# Side-chain changes in a minibinder against an Emiliania huxleyi RRM protein

The target, an RRM domain-containing protein from Emiliania huxleyi: MVDVEESLEESLERAGPSTHRLHIDGLPSDVSDAELARRFTPFGEVREASVIRGADGACRGFGYVSLHAAPPEVARCIKAYTGTRWRGKRLAVAPASEDYMTRDAGQEQPA

The starting 75-residue minibinder: SKETERAIEKAKKEAEEKMELFQEMHEIVDKLISSERKRRLIKAAMILTFIKSQKASLEELFDKYMEVFKKYENQ

Folding the sequences together gives this model.
């Protein structure tokens, strides 16, 4: 049964806290990096927080948070905030697209 | 005085922000807590927190709400 060995690897991957990069859409246009960081502190240690805005004040309010937490807390964070409002804006929180950044850089990077 | 008027305006803005935070916390509770009884208890505790923390900053209030939430979720 090949699936048993994959389950063990998944179980080990779920052990303990690690740093997770989260993508946050629907950020309020007036939110700062510090406020973004503080909003996520209940779920773990915030290592970085960045609000990304379009040039010239375009309403491109999204950002990233690097959260150091165990996987269940990261899941709770995503569930807690996605679809809720912050200053009237509806948030969407998801894991950042780390599979290219992490695995391509570590294994092979053909360009 | 102008100083008093500015203080009143600041207090009103902070109160509006605290009301908004309170509503946001209720949405979070609804998303994370499946037990209706536990949701009611946490929301009641948040009301008490709001009342007892009338002079707390917005940041202090958020921390207190998350402490209450975490406490009940771990019971």
């Amino acid at each position: 049964m090949v699936d048993v060995e994959e389950s063990l690897e998944e179980s080990l991957e779920r052990a303990g806290p690690s740093t997770h990069r989260l993508h946050i859409d629907g950020l309020p246009s007036d939110v700062s990096d510090a406020e973004l960081a503080r909003r996520f502190t209940p779920f773990g240690e915030v290592r970085e927080a960045s609000v990304i805005r379009g040039a010239d004040g375009a309403c491109r309010g999204f950002g990233y948070v690097s959260l150091h937490a165990a996987p269940p807390e990261v899941a709770r964070c995503i569930k807690a905030y996605t679809g809720t409002r912050w200053r009237g804006k509806r948030l969407a929180v998801a894991p950042a697209s780390e599979d290219y950044m992490t695995r391509d850089a570590g294994q092979e990077q053909p360009a | 005085s102008k100083e008093t008027e500015r203080a009143i305006e600041k207090a009103k803005k902070e109160a509006e922000e605290k009301m908004e935070l309170f509503q946001e916390m209720h949405e979070i509770v609804d998303k994370l807590i499946s037990s209706e009884r536990k949701r009611r208890l946490i929301k009641a505790a948040m009301i008490l927190t709001f009342i007892k923390s009338q002079k707390a900053s917005l940041e202090e209030l958020f921390d207190k709400y998350m402490e209450v939430f975490k406490k009940y979720e771990n019971q």

The target site comprises helical residues R38, R39, T41, P42, F43, R76 and K79 to Y81, and a strand-and-loop stretch from T82 to G88. It mixes basic side chains with nonpolar surface, and the binder meets it with helices 1 and 3. All structures and binding effects here are computed, not measured. Each design is made from, and compared with, the best one so far, called the template.

## 1. E27→D/E73→H

Binder E27, in helix 1, rests against target T84 and hydrogen-bonds to the R85 backbone. Binder E73, in helix 3, forms a salt bridge with target R76. Scoring of E27→D/E73→H places its predicted binding far below that of the template, which is kept. No reliable pose emerges. Aspartate has less reach and histidine lacks the negative charge, so either could be responsible.

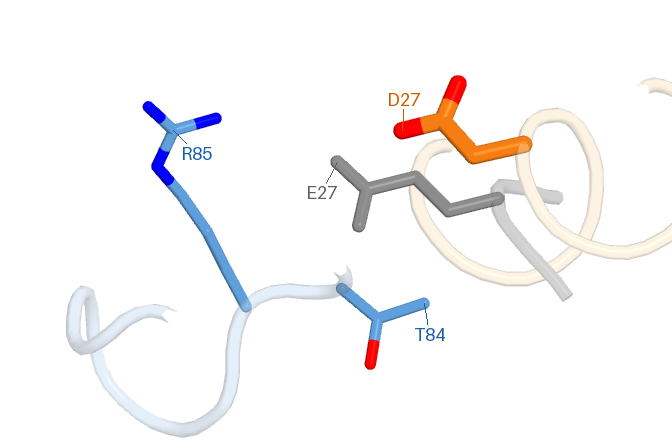
E27→D near target T84 and R85, with the old side chain in gray, the new one in orange and target residues in blue. Only one of the repeated predictions is pictured each time, with dashes for its possible hydrogen bonds; the discussion ignores those that don't recur across predictions.

## 2. K10→R/F22→L

Neither K10 nor F22, both in binder helix 1, makes lasting contact with the target. The K10→R/F22→L pair greatly boosts predicted affinity and enters the template. The new residues also stay clear of the target, so contacts do not explain the gain. An effect on the binder's own fold is possible, but neither change can be credited alone.

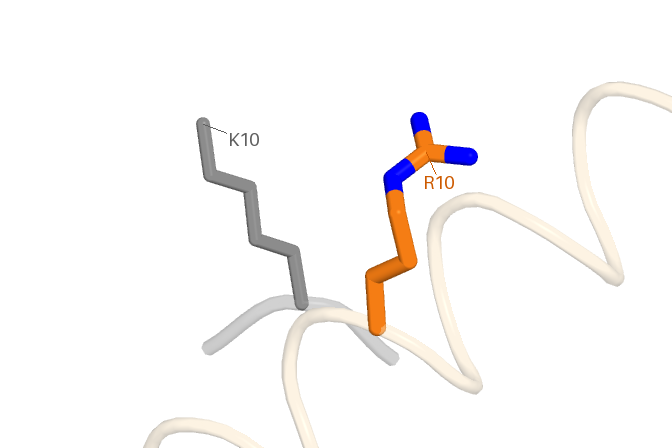
K10→R, with no target residue near enough to draw.

## 3. M66→W

Binder M66, in helix 3, lies against target P42. Following M66→W, the complex shows improved predicted binding, and the change is carried forward. Tryptophan keeps the P42 contact and also reaches target F43. Its broad ring probably covers this nonpolar patch more fully than methionine can.

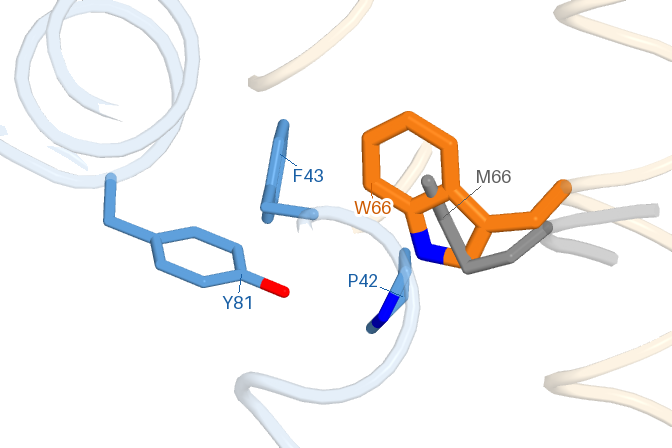
M66→W beside target P42, F43 and Y81.

## 4. F62→D

One helical turn away, binder F62 sits against target R39 and P42. Scoring puts F62→D below the template in predicted binding, and phenylalanine stays. Aspartate gains a salt bridge to target R38 but gives up both original contacts. An exposed ion pair apparently does not repay the lost packing, perhaps because binder D63 already pairs with R38.

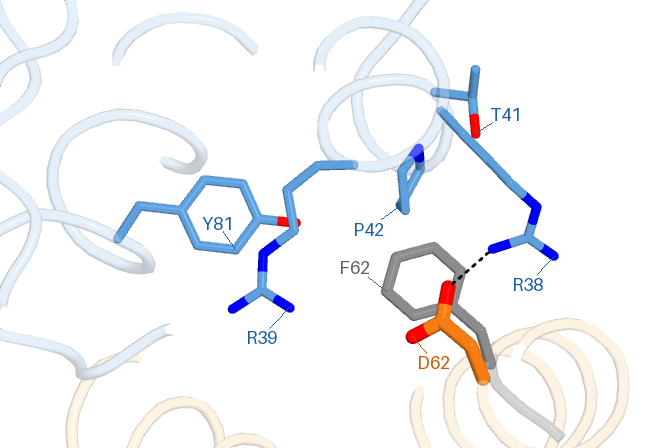
F62→D among target R38, R39, T41, P42 and Y81.

## 5. F69→E

Binder F69, in helix 3, only grazes target R76. The F69→E change severely compromises predicted affinity and is discarded. Although glutamate might seem a good partner for arginine, the model finds no dependable binding arrangement. So marginal a contact explains little, and the ring may instead support the binder's own helix packing.

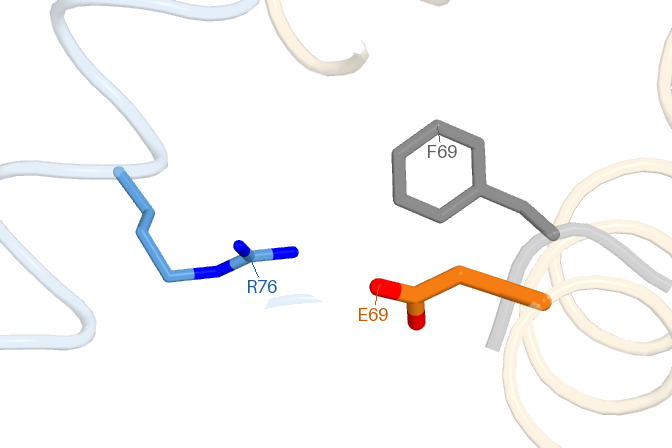
F69→E near target R76, superimposed on the template's pose.

## 6. K31→L

Binder K31, in helix 1, hydrogen-bonds to the backbone of target T82 and lies along G83 and T84. Following K31→L, modelled binding is strongly impaired, so lysine is retained. Leucine touches only T84, and binder E27 loses its own contact with that residue. The likely cost is the loss of a long side chain whose amino tip can bond to an exposed backbone carbonyl.

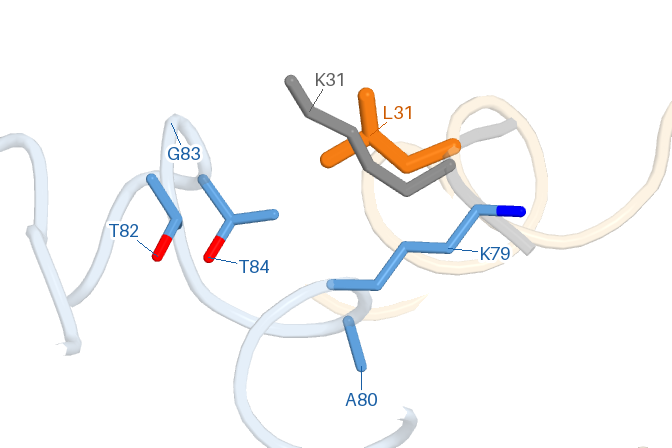
K31→L beside target K79, A80 and T82 to T84.

## 7. D30→N/L41→K

Binder D30 in helix 1 and L41 in helix 2 have no persistent target contacts. Predicted binding for D30→N/L41→K scores far below the template, and neither change is kept. The complex cannot be modelled with confidence, which lost contacts do not explain. The pair makes the binder more positive opposite a basic site, and lysine might also disturb the helical bundle.

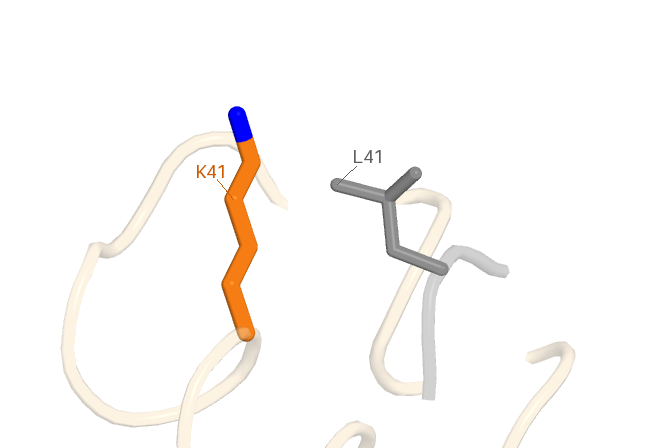
L41→K superimposed on the template's pose, with no target residue in drawing range.

## 8. I28→A/K31→Q

In helix 1, binder I28 nestles against target A80 and Y81, while K31 engages T82 to T84. The I28→A/K31→Q pair sharply lowers predicted affinity and is dropped. No trustworthy pose results. Alanine removes nonpolar bulk, and glutamine is shorter than lysine and uncharged. The loss agrees with the sensitivity of position 31 in design 6, but the share due to I28→A is unknown.

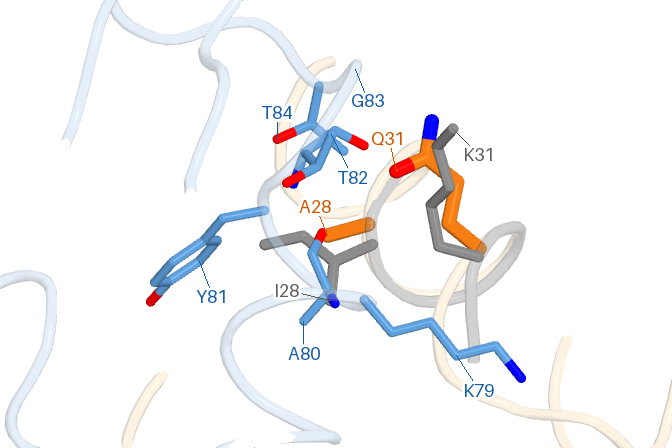
I28→A/K31→Q against target K79 to T84, superimposed on the template's pose.

## 9. L32→W

In the template, L32 of binder helix 1 contacts target K79 and A80. Following L32→W, computed binding is much poorer, and leucine remains. The binder has no well-defined position on the target. The ring that suits position 66 may be too bulky here, where the binder lies close to a target helix.

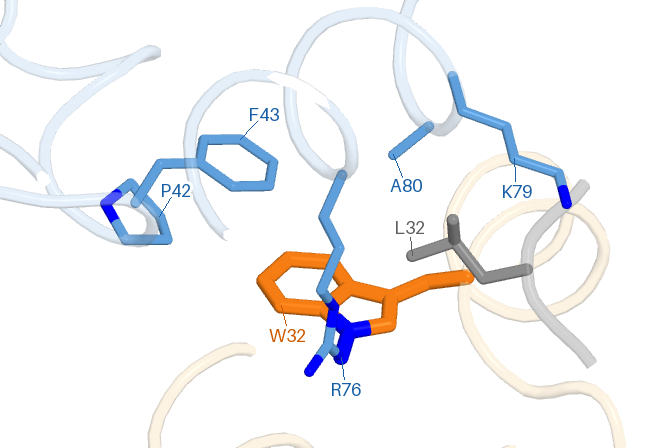
L32→W among target P42, F43, R76, K79 and A80.

## 10. F62→M/E73→D

In binder helix 3, F62 covers target R39 and P42, and E73 pairs with target R76. Scoring of F62→M/E73→D predicts far weaker binding, so the template stands. Aspartate preserves the salt bridge, while methionine trades R39 and P42 for R38. Leaving P42 echoes design 4, although the shorter acid may also pull the interface out of line.

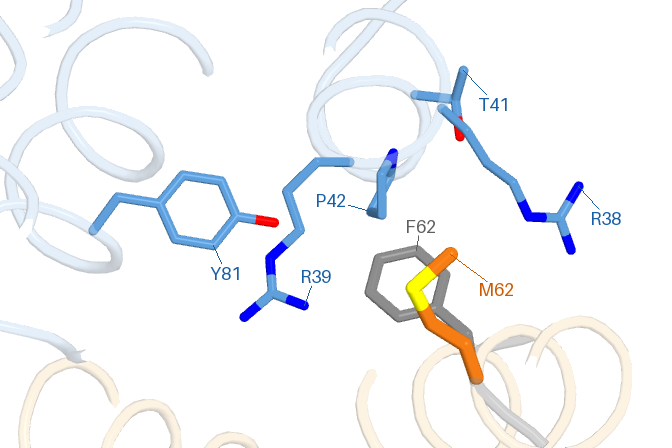
F62→M near target R38, R39, T41, P42 and Y81.

## 11. E73→F

This design alters only binder E73, the salt-bridge partner of target R76. The E73→F change is expected to weaken affinity greatly and is not adopted. Phenylalanine still lies against R76 but offers no countercharge. An acid therefore seems important here, though design 10 shows that keeping the bridge does not by itself protect a design.

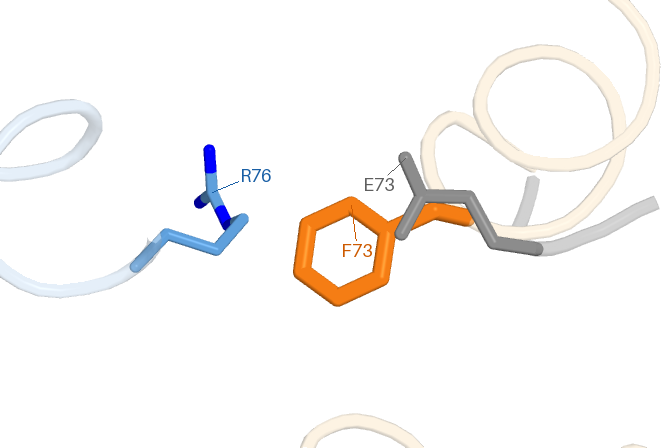
E73→F beside target R76.

## 12. E27→D/L32→K

In binder helix 1, E27 meets target T84 and the R85 backbone, and L32 meets K79 and A80. Following E27→D/L32→K, predicted binding falls steeply, and both changes are set aside. No credible pose is found. Lysine would bring positive charge near target K79 and R76, and aspartate may fall short of the strand. As in design 1, E27→D is not tested alone.

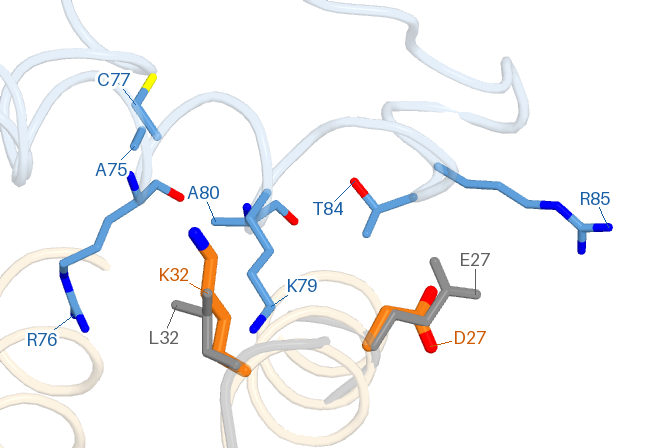
E27→D/L32→K near target R76, K79, A80, T84 and R85, superimposed on the template's pose.

## 13. L21→Y

Binder L21, in helix 1, just brushes target R39. Scoring places L21→Y far below the template in predicted affinity, and leucine is kept. Tyrosine makes the same marginal contact, while binder K31 newly touches target A80 and L32 reaches F43. These additions do not explain the loss, though they suggest that the larger ring shifts how the helix sits.

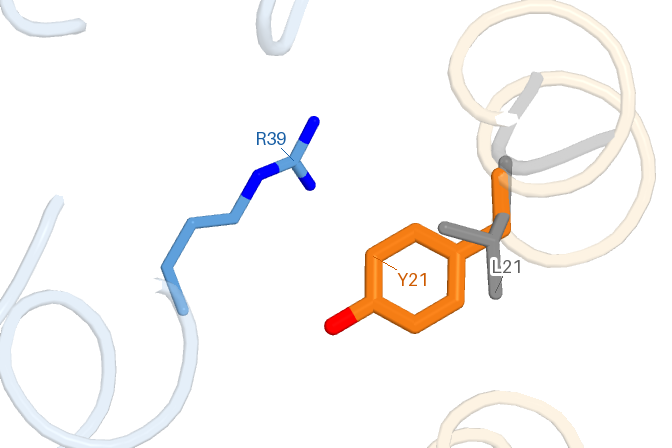
L21→Y beside target R39.

## 14. E24→Q/F62→M

Binder E24, in helix 1, forms a salt bridge with target R39, lies against R85 and W86, and hydrogen-bonds to the R87 backbone. Binder F62 contacts target R39 and P42. The E24→Q/F62→M pair compromises predicted affinity and is not carried forward.

Glutamine hydrogen-bonds to target R39 and T84 and rests against Y81 and T84. Methionine touches R38 and R39 but again misses P42. Binder E17 gains a salt bridge with target R87, yet also comes near the like-charged target E35. Lost P42 packing is a plausible cause, although neither change is isolated.

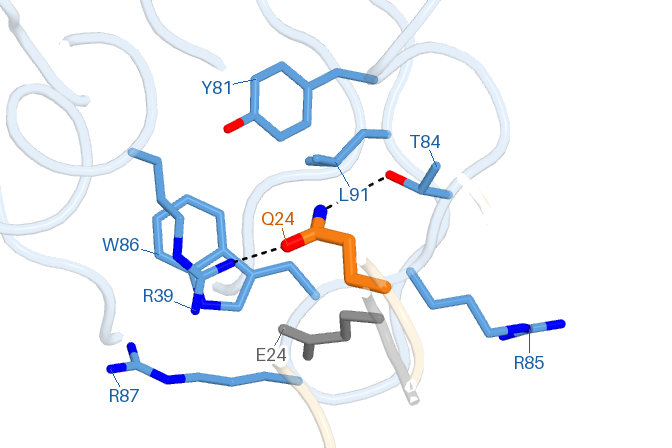
E24→Q among target R39, Y81, T84 to R87 and L91.

## 15. L21→Y/E73→R

Binder L21 lightly touches target R39, and binder E73 pairs with target R76. Following L21→Y/E73→R, modelled binding is severely impaired, leaving the template unchanged. The new arginine bridges to the target's own E73 but sits close to positive R76. Tyrosine still only skims R39, while binder K31 adds a contact with target A80 and F62 with R38. Repulsion may contribute, but L21→Y causes a large loss even alone.

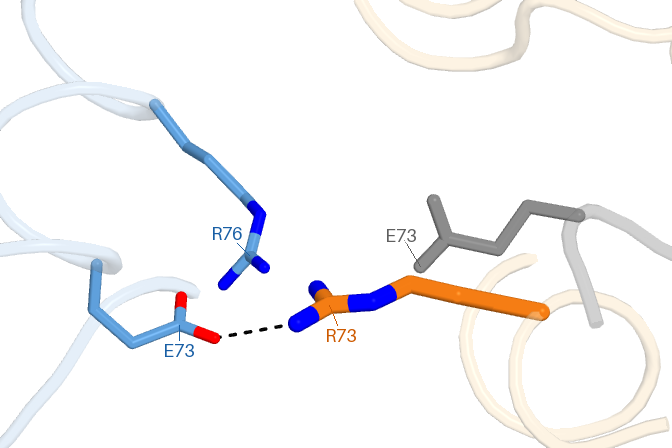
Binder E73→R beside target E73 and R76.

## 16. E20→W/E27→R

In binder helix 1, E20 lies against target R87, and E27 meets T84 and the R85 backbone. Scoring of E20→W/E27→R puts its expected binding far beneath the template, and both glutamates stay. The model cannot place the binder with confidence. Removing these acids and adding a positive charge probably suits the arginine-rich stretch poorly, and tryptophan may also crowd it.

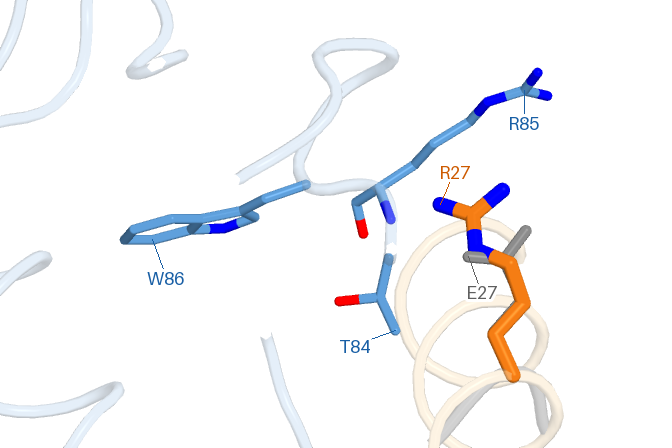
E27→R near target T84, R85 and W86, superimposed on the template's pose.

## 17. E24→M/V68→I

Binder E24 pairs with target R39 and contacts R85 to R87, whereas V68, in helix 3, has no regular target contact. The E24→M/V68→I pair boosts predicted affinity and joins the template.

Methionine gives up the salt bridge and settles against target Y81 and T84, while I68 stays off the interface. Binder E17 now pairs with target R87, and E20 gains contact with R85 and W86. Binder E27 loses its hold on T84 and R85, and K31 leaves G83. Nonpolar packing with rearranged contacts along helix 1 may explain the gain. Glutamine reaches the same residues in design 14, however, and V68→I could contribute through the fold.

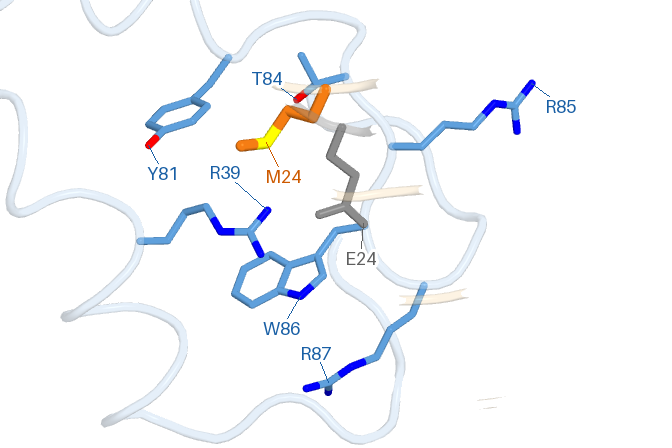
E24→M among target R39, Y81 and T84 to R87.

## What the predictions favor

The best design overall is design 17, which carries K10→R/F22→L/E24→M/M66→W/V68→I. It has a confidently modelled interface and is predicted to bind far better than the start.

Its sequence: SKETERAIERAKKEAEEKMELLQMMHEIVDKLISSERKRRLIKAAMILTFIKSQKASLEELFDKYWEIFKKYENQ

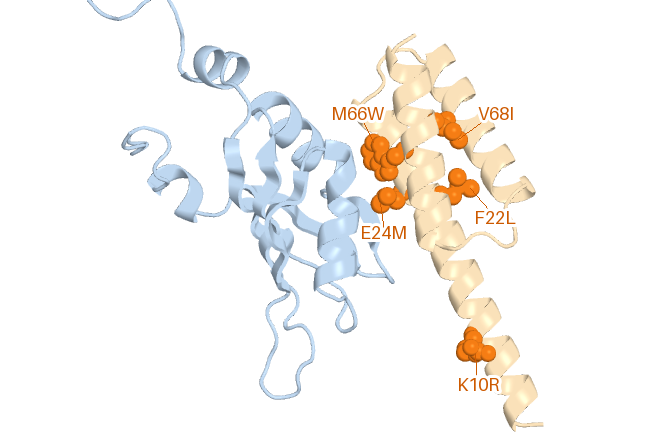
The final complex, with the target pale blue, the binder pale orange and side chains that differ from the start as orange spheres.

The predictions favor a nonpolar center. Binder F62 and W66 supply aromatic rings over target P42, with W66 extending to F43 and Y81. Binder M24, I28 and L32 supply medium-sized nonpolar side chains along target K79 to Y81 and T84. Lysine is preferred at binder position 31, which in the final model hydrogen-bonds to the backbone of target K79, A80 and T82.

Around this center, acids are favored opposite the target's arginines: binder E17 and E20 at R87, E59 and D63 at R38, and E73 at R76. Of these, only E73 is tested alone.

The predictions argue against large rings at binder positions 21 and 32, replacing F62, K31 or E73, putting an acid at 69, and probably adding positive charge near the site. A new salt bridge need not offset lost packing. Residues with little or no target contact also deserve care, since changes to them accompany both a large predicted gain and large predicted losses.